Minibinder mutations against a beta-hydroxyacyl-ACP dehydratase

The starting design was a 68-residue helical minibinder that lay with its second and third helices against a beta-hydroxyacyl-ACP dehydratase from Planctomycetota. Every structure and binding outcome here was computed, not measured.

Target sequence: MPEATAETLANSTSTRGDAGRGDASDRNTLLFDLDGIDLSRRLLDREQLQAWIPHRGVMQLLDSVTWISDDKSRGIGHRTIRSDEFWVEGHFPERAAFPGVLMVETAAQLAAYMFNLRLGGPSLPAFLRIENCSFRNHVGPGDEFYVLCRDVKVGKRRFVSDVQGIVGDSIAFQARLSGMTLEGRHS

Starting sequence: MRNLTAEEAIAFARRFMEEYPNDPISAELREAFPDYEEEGEDLEDFGFFLQLFFEYVYYYRKKKGFFR

Residues numbered above 100 below are the target's, and all others the binder's. Acidic side chains on helix 2 faced the basic Lys156–Arg158 stretch, while aromatics on helix 3 covered Leu124, Leu128, Met180 and Leu182. Each variant was compared with the parent sequence, the best design up to that point.

Variant 1. The mutations were aspartate 35 to glutamate, glutamate 41 to methionine and phenylalanine 49 to tryptophan. Asp35 had hydrogen-bonded to the Lys156–Arg158 backbone, Glu41 had no steady contact, and Phe49 had covered Leu128 and Met180–Leu182. Predicted affinity rose sharply, making this the parent sequence. Glu35 added a salt bridge to Arg158, Met41 packed against Arg158 and Met180, and Trp49 hydrogen-bonded to the Thr181 backbone. Longer reach and the indole NH probably helped, though no mutation was isolated.

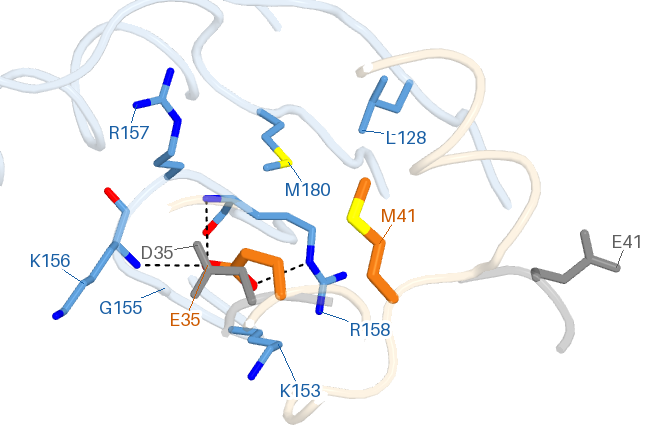
Aspartate 35 to glutamate and glutamate 41 to methionine near Lys156–Arg158 and Met180, with old side chains gray, new ones orange and target residues blue. Dashes in these pictures mark polar contacts in a single prediction; some don't hold up in repeat predictions, and the text doesn't count them.

Variant 2. Glutamate 28 to tyrosine, glutamate 35 to aspartate and glutamate 39 to tyrosine replaced the salt-bridge partners of Arg157, Arg158 and Lys153, respectively. The variant came out behind in the prediction. Tyr28 gained hydrogen bonds to Thr181 and Glu183, but these apparently did not repay the lost charge pairs.

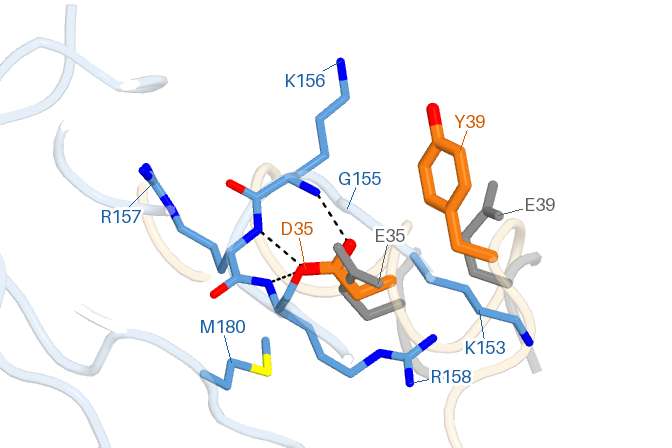
Glutamate 35 to aspartate and glutamate 39 to tyrosine near Lys153 and Arg158.

Variant 3. Glutamate 28 to glycine and glutamate 31 to lysine altered Arg157's acidic partners. They came with methionine 41 to isoleucine, beside Arg158 and Met180, and tyrosine 60 to glutamate, off the interface. Predicted affinity fell steeply. Ile41 kept its packing, but the pose shifted and Glu35 lost backbone hydrogen bonds, plausibly because Arg157 now faced a like charge.

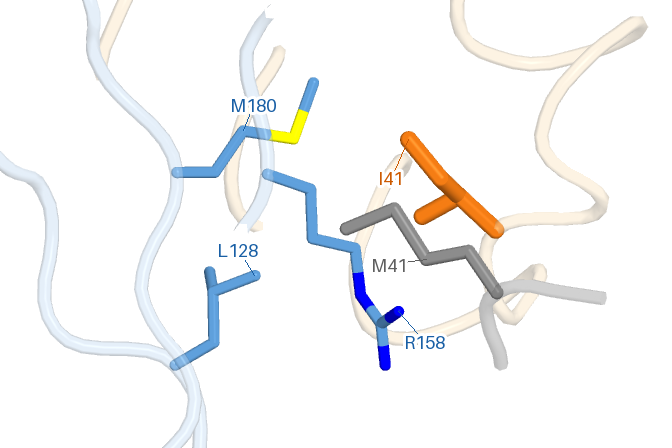
Methionine 41 to isoleucine beside Arg158 and Met180.

Variant 4. This combined glutamate 35 to glycine, methionine 41 to serine, aspartate 42 to serine and phenylalanine 48 to tyrosine. The first two had gripped Arg158 and Met180, Asp42 had paired with Arg129, and Phe48 had touched Leu128. The predicted effect was strongly negative. No reliable placement emerged, probably because small residues could not replace those contacts.

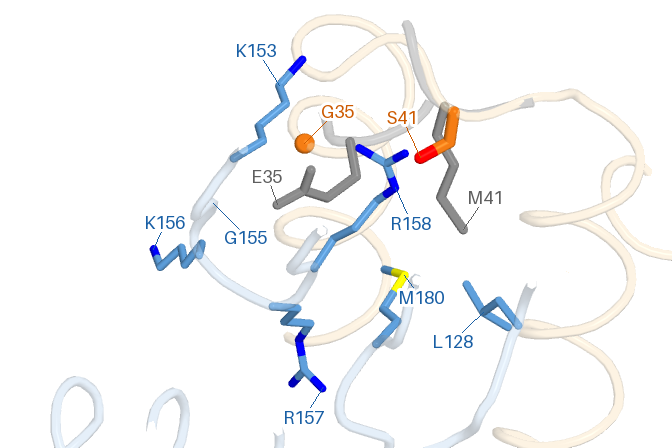
Glutamate 35 to glycine and methionine 41 to serine near Arg158 and Met180.

Variant 5. Glutamate 39 to aspartate shortened the partner of Lys153, and phenylalanine 48 to tyrosine changed the ring on Leu128. Tyrosine 58 to glutamate and lysine 62 to glycine lay outside the interface. Predicted affinity was higher, and all four were carried forward. Asp39 touched Lys153 without a salt bridge and Tyr48 stayed on Leu128, so the contacts did not explain the gain.

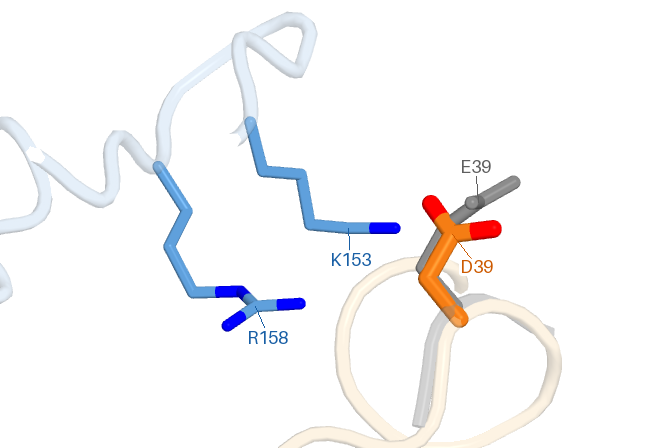
Glutamate 39 to aspartate near Lys153 and Arg158.

Variant 6. The mutations were alanine 32 to glycine, glutamate 35 to glutamine, tryptophan 49 to tyrosine and phenylalanine 53 to leucine. Ala32 had grazed Arg157 and Met180, Glu35 had held Lys156–Arg158, and both aromatics had rested on Leu182. The set was computed to be very unfavorable, with no dependable pose. Losing both the carboxylate and the indole may have weakened both contacting helices.

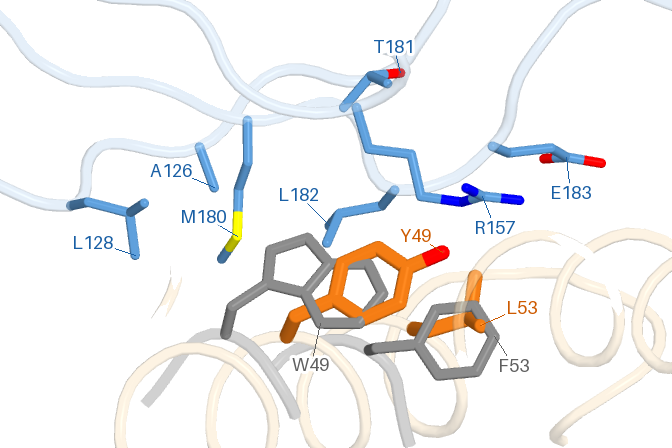
Tryptophan 49 to tyrosine and phenylalanine 53 to leucine near Leu128 and Met180–Leu182.

Variant 7. Aspartate 39 to serine, at Lys153, accompanied tryptophan 49 to phenylalanine and phenylalanine 53 to leucine, over Leu182. Predicted affinity was much lower. Leu53 still touched Leu182, but Phe49 missed Leu128 and lacked an NH for the Thr181 backbone, a likely cost. Glu35 also lost its salt bridge.

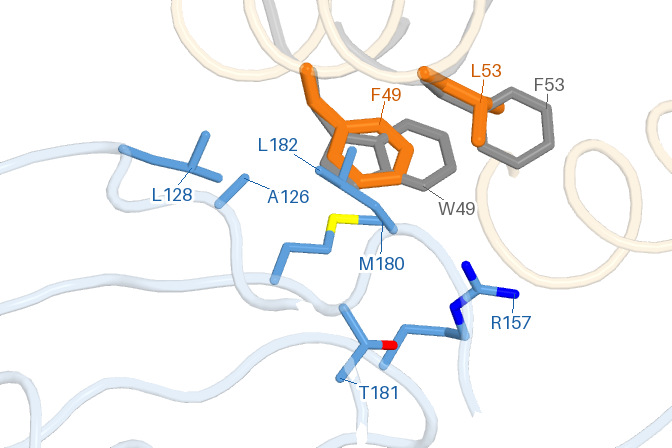
Tryptophan 49 to phenylalanine and phenylalanine 53 to leucine near Leu128 and Met180–Leu182.

Variant 8. Glutamate 28 to glutamine, glutamate 35 to aspartate and aspartate 39 to tryptophan changed the residues facing Arg157, Arg158 and Lys153. Arginine 61 to histidine changed one that brushed Leu182 and Glu183. The variant came out far behind in the prediction. Gln28 hydrogen-bonded to Arg157 and Trp39 lay against Lys153, but Asp35 merely touched Arg158. Its missing backbone hydrogen bonds probably mattered.

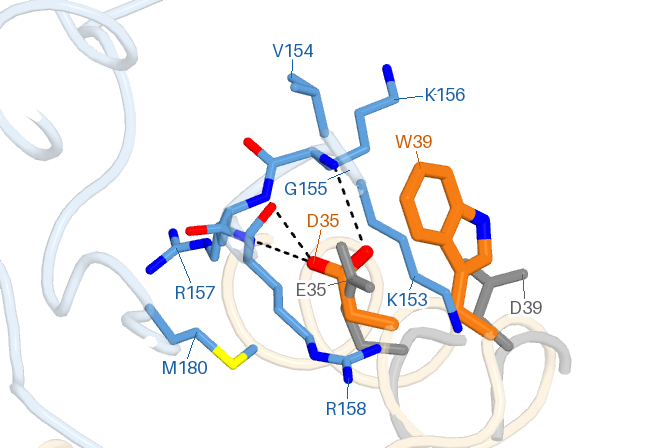
Glutamate 35 to aspartate and aspartate 39 to tryptophan along Lys153–Arg158.

Variant 9. Glutamate 28 to aspartate and glutamate 31 to arginine, both at Arg157, were joined by aspartate 39 to asparagine, at Lys153, and aspartate 45 to glutamate, at Arg129. Predicted affinity fell a long way, and the binder's position became uncertain. Repulsion between Arg31 and the basic loop was a plausible cause.

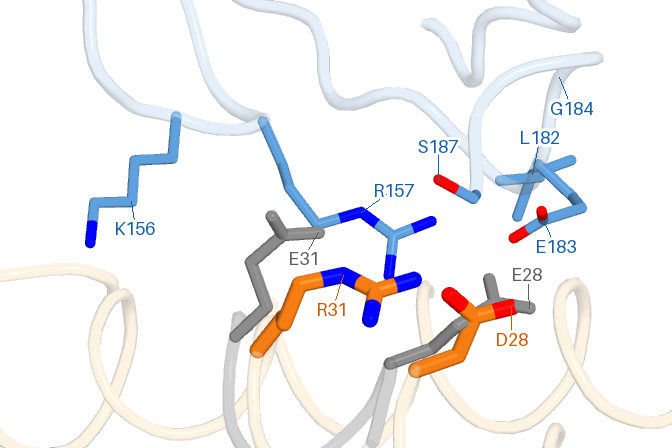
Glutamate 28 to aspartate and glutamate 31 to arginine near Lys156 and Arg157.

Variant 10. The mutations were glutamate 31 to lysine, methionine 41 to tyrosine and phenylalanine 46 to tyrosine. Glu31 had paired with Arg157, Met41 had lain on Arg158 and Met180, and Phe46 had skimmed Met180. The predicted effect was heavily negative. No convincing complex formed, again consistent with a charge clash at position 31, although the tyrosines could have contributed.

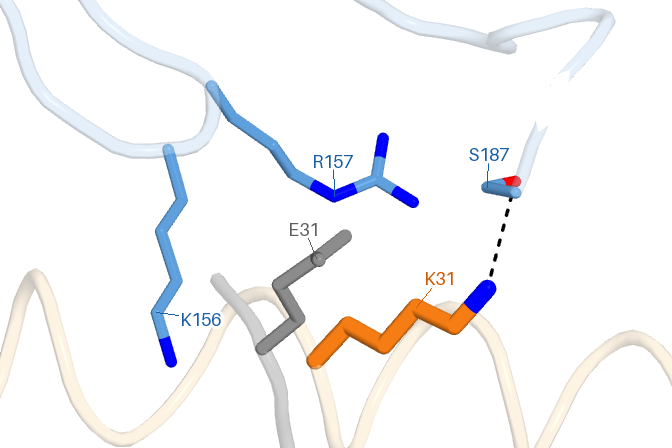
Glutamate 31 to lysine near Lys156 and Arg157.

Variant 11. This carried glutamate 28 to phenylalanine, alanine 32 to methionine, aspartate 42 to glutamate and phenylalanine 53 to tyrosine. The acids had paired with Arg157 and Arg129, Ala32 had made only glancing contact, and Phe53 had touched Leu182. Predicted affinity was far lower. Phe28 and Met32 packed around Arg157, but both salt bridges disappeared and Glu35 lost a backbone hydrogen bond. Added bulk seemed a poor substitute for these polar contacts.

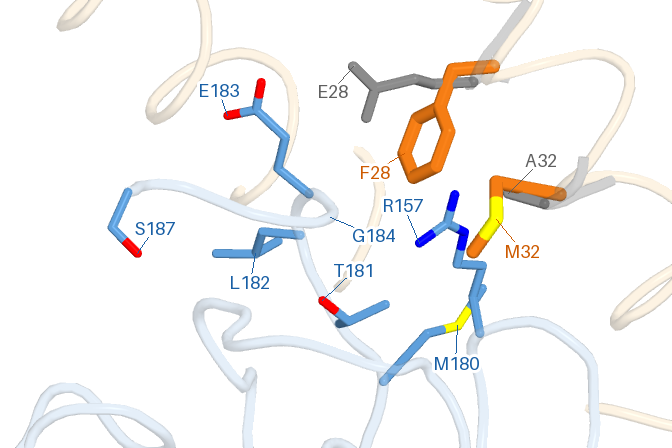
Glutamate 28 to phenylalanine and alanine 32 to methionine near Arg157, Met180 and Leu182.

Variant 12. Aspartate 39 to tyrosine, at Lys153, came with tyrosine 56 to asparagine and arginine 61 to tyrosine. Tyr56 had covered Leu124 and hydrogen-bonded to Glu183, which Arg61 had only brushed. The combination was computed to be unfavorable. Asn56 scarcely reached the target, Tyr61 made no steady contact, and Glu35 lost its backbone hydrogen bonds, suggesting that both ends of the interface loosened.

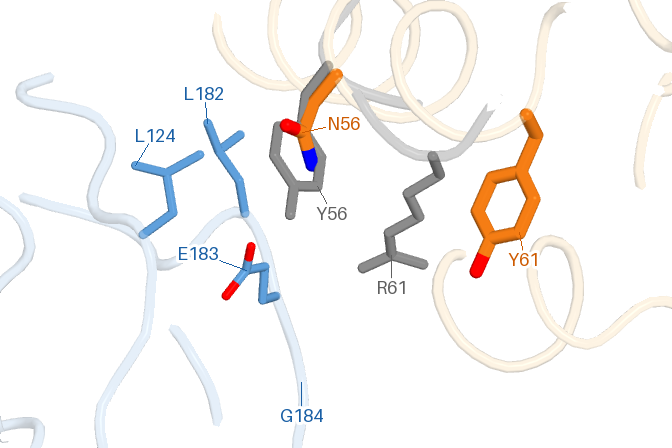
Tyrosine 56 to asparagine and arginine 61 to tyrosine near Leu124, Leu182 and Glu183.

Variant 13. The mutations were alanine 32 to aspartate, aspartate 39 to tyrosine, methionine 41 to tyrosine and tyrosine 48 to isoleucine. Ala32 and Met41 had bordered Met180, Asp39 had touched Lys153, and Tyr48 had covered Leu128. Predicted affinity fell sharply, with no trustworthy pose. A charge and a rigid ring may have fitted poorly around nonpolar Met180.

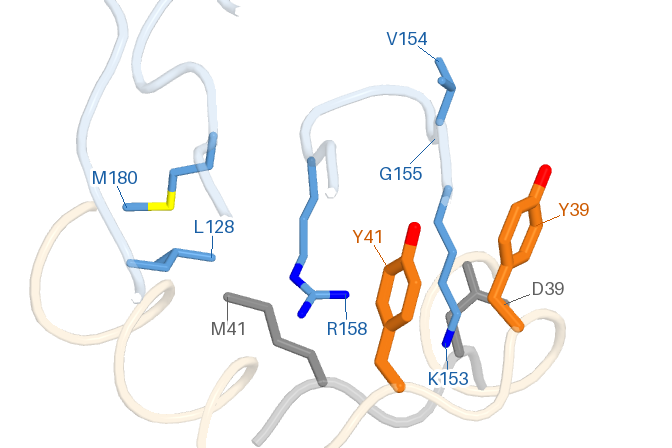
Methionine 41 to tyrosine and aspartate 39 to tyrosine near Lys153, Arg158 and Met180.

Variant 14. Glutamate 28 to histidine replaced a salt-bridge partner of Arg157. Alanine 9 to valine, proline 34 to glutamate and tyrosine 60 to lysine changed residues without steady contacts. The variant came out ahead in the prediction and became the parent sequence. His28 packed against and hydrogen-bonded to Arg157, while Glu34 paired with Lys156. Glu35 kept its backbone hydrogen bonds but lost its salt bridge. The new charge pair may have helped, as may removing a proline from helix 2.

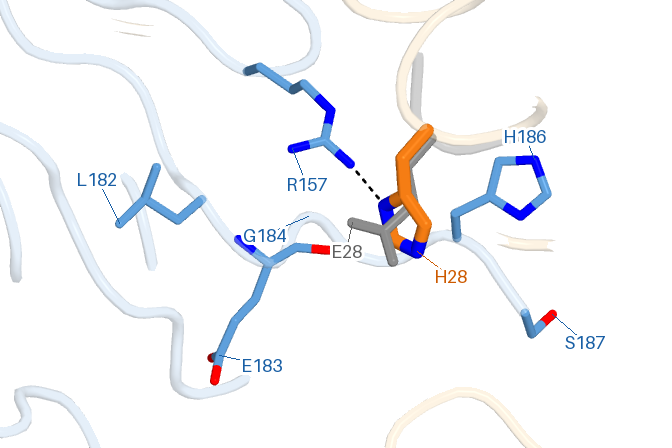
Glutamate 28 to histidine beside Arg157.

Variant 15. Phenylalanine 16 to tyrosine, glutamate 18 to arginine and isoleucine 25 to valine involved no target-contacting residue. Predicted affinity was essentially unchanged, and the parent sequence stayed. The replacements also remained clear of the target, which probably explained the indifference.

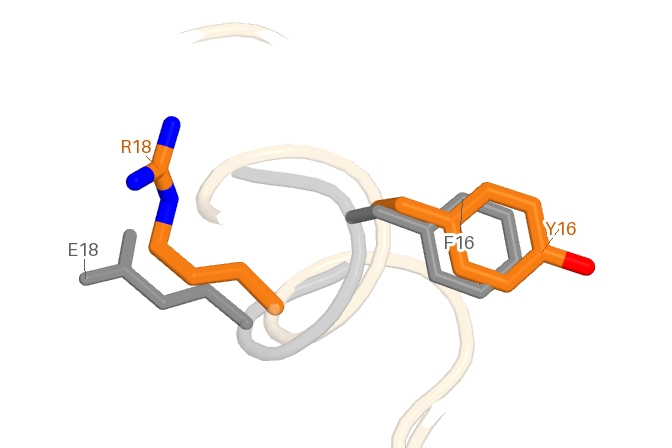
Phenylalanine 16 to tyrosine and glutamate 18 to arginine, with no target residue close enough to draw.

Variant 16. Histidine 28 to aspartate and alanine 32 to isoleucine, both by Arg157, accompanied glutamate 35 to isoleucine, at the Lys156–Arg158 backbone, and phenylalanine 66 to lysine, off the interface. The predicted effect was strongly negative. Asp28 paired with Arg157 and both isoleucines packed against it, but Ile35's side chain could accept no hydrogen bonds, likely a major loss. Trp49 also lost its hydrogen bond to Thr181.

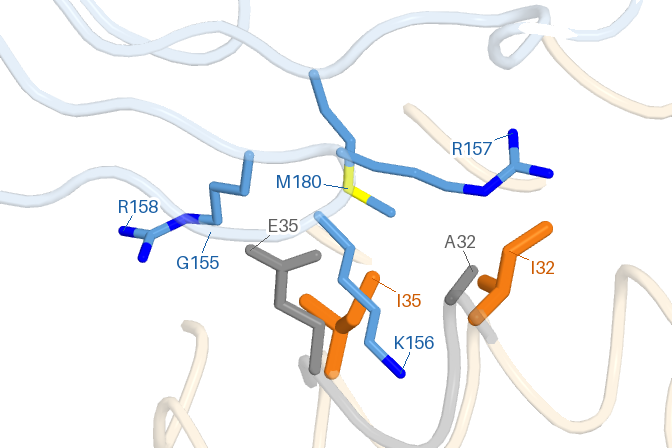
Glutamate 35 to isoleucine and alanine 32 to isoleucine near Lys156–Arg158 and Met180.

Variant 17. Glutamate 7 to alanine, glutamate 38 to serine and glutamine 51 to lysine changed positions with no steady target contact. The predicted effect was neutral, and the mutations were not kept. None made a new contact, suggesting that charge mattered less away from the interface.

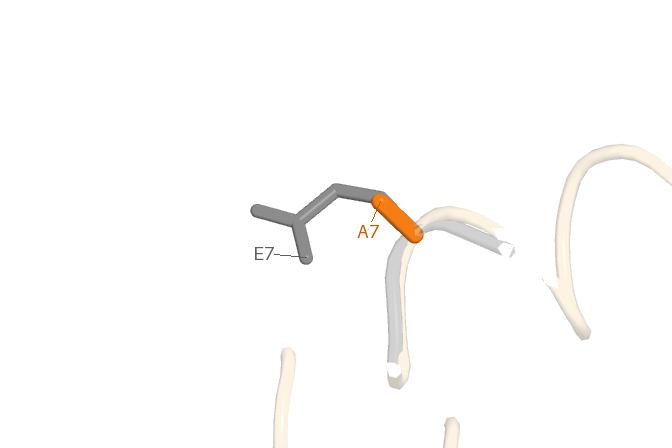
Glutamate 7 to alanine, with no target residue close enough to draw.

The best design was variant 14, which also carried the mutations of variants 1 and 5. Its interface was modelled with confidence, and its predicted affinity was far higher than the starting design's.

Final sequence: MRNLTAEEVIAFARRFMEEYPNDPISAHLREAFEEYEEDGMDLEDFGYWLQLFFEYVEYKRGKKGFFR

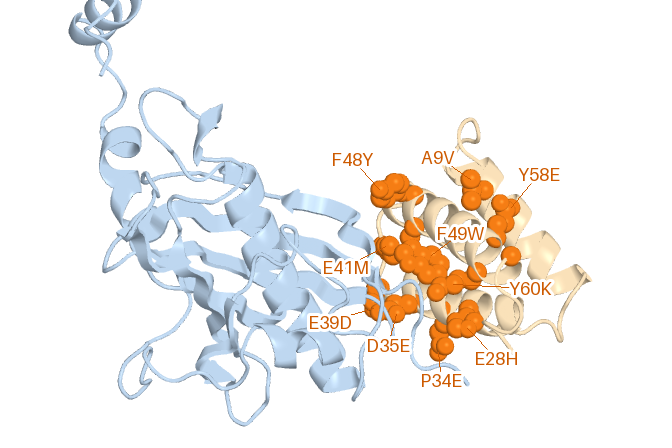
The final complex, with the target pale blue, the binder pale orange and side chains that differ from the start as orange spheres.

The predictions favored acidic side chains facing the target's basic residues: Glu31 at Arg157, Glu34 at Lys156, Asp39 between Lys153 and Arg158, and Asp42 and Asp45 at Arg129. Glu35 appeared central, accepting hydrogen bonds from the Lys156–Arg158 backbone, while position 28 accommodated a hydrogen-bonding histidine. On the nonpolar patch they favored flexible Met41 over Met180, aromatics at 48, 53 and 56 over Leu128, Leu182 and Leu124, and Trp49, which combined broad packing with backbone hydrogen bonding. They disfavored variants with a positive charge at 31, a shorter or uncharged residue at 35, a smaller side chain at 49 or 56, or anything but alanine at 32. Because mutations always came in groups, each of these preferences remained an inference.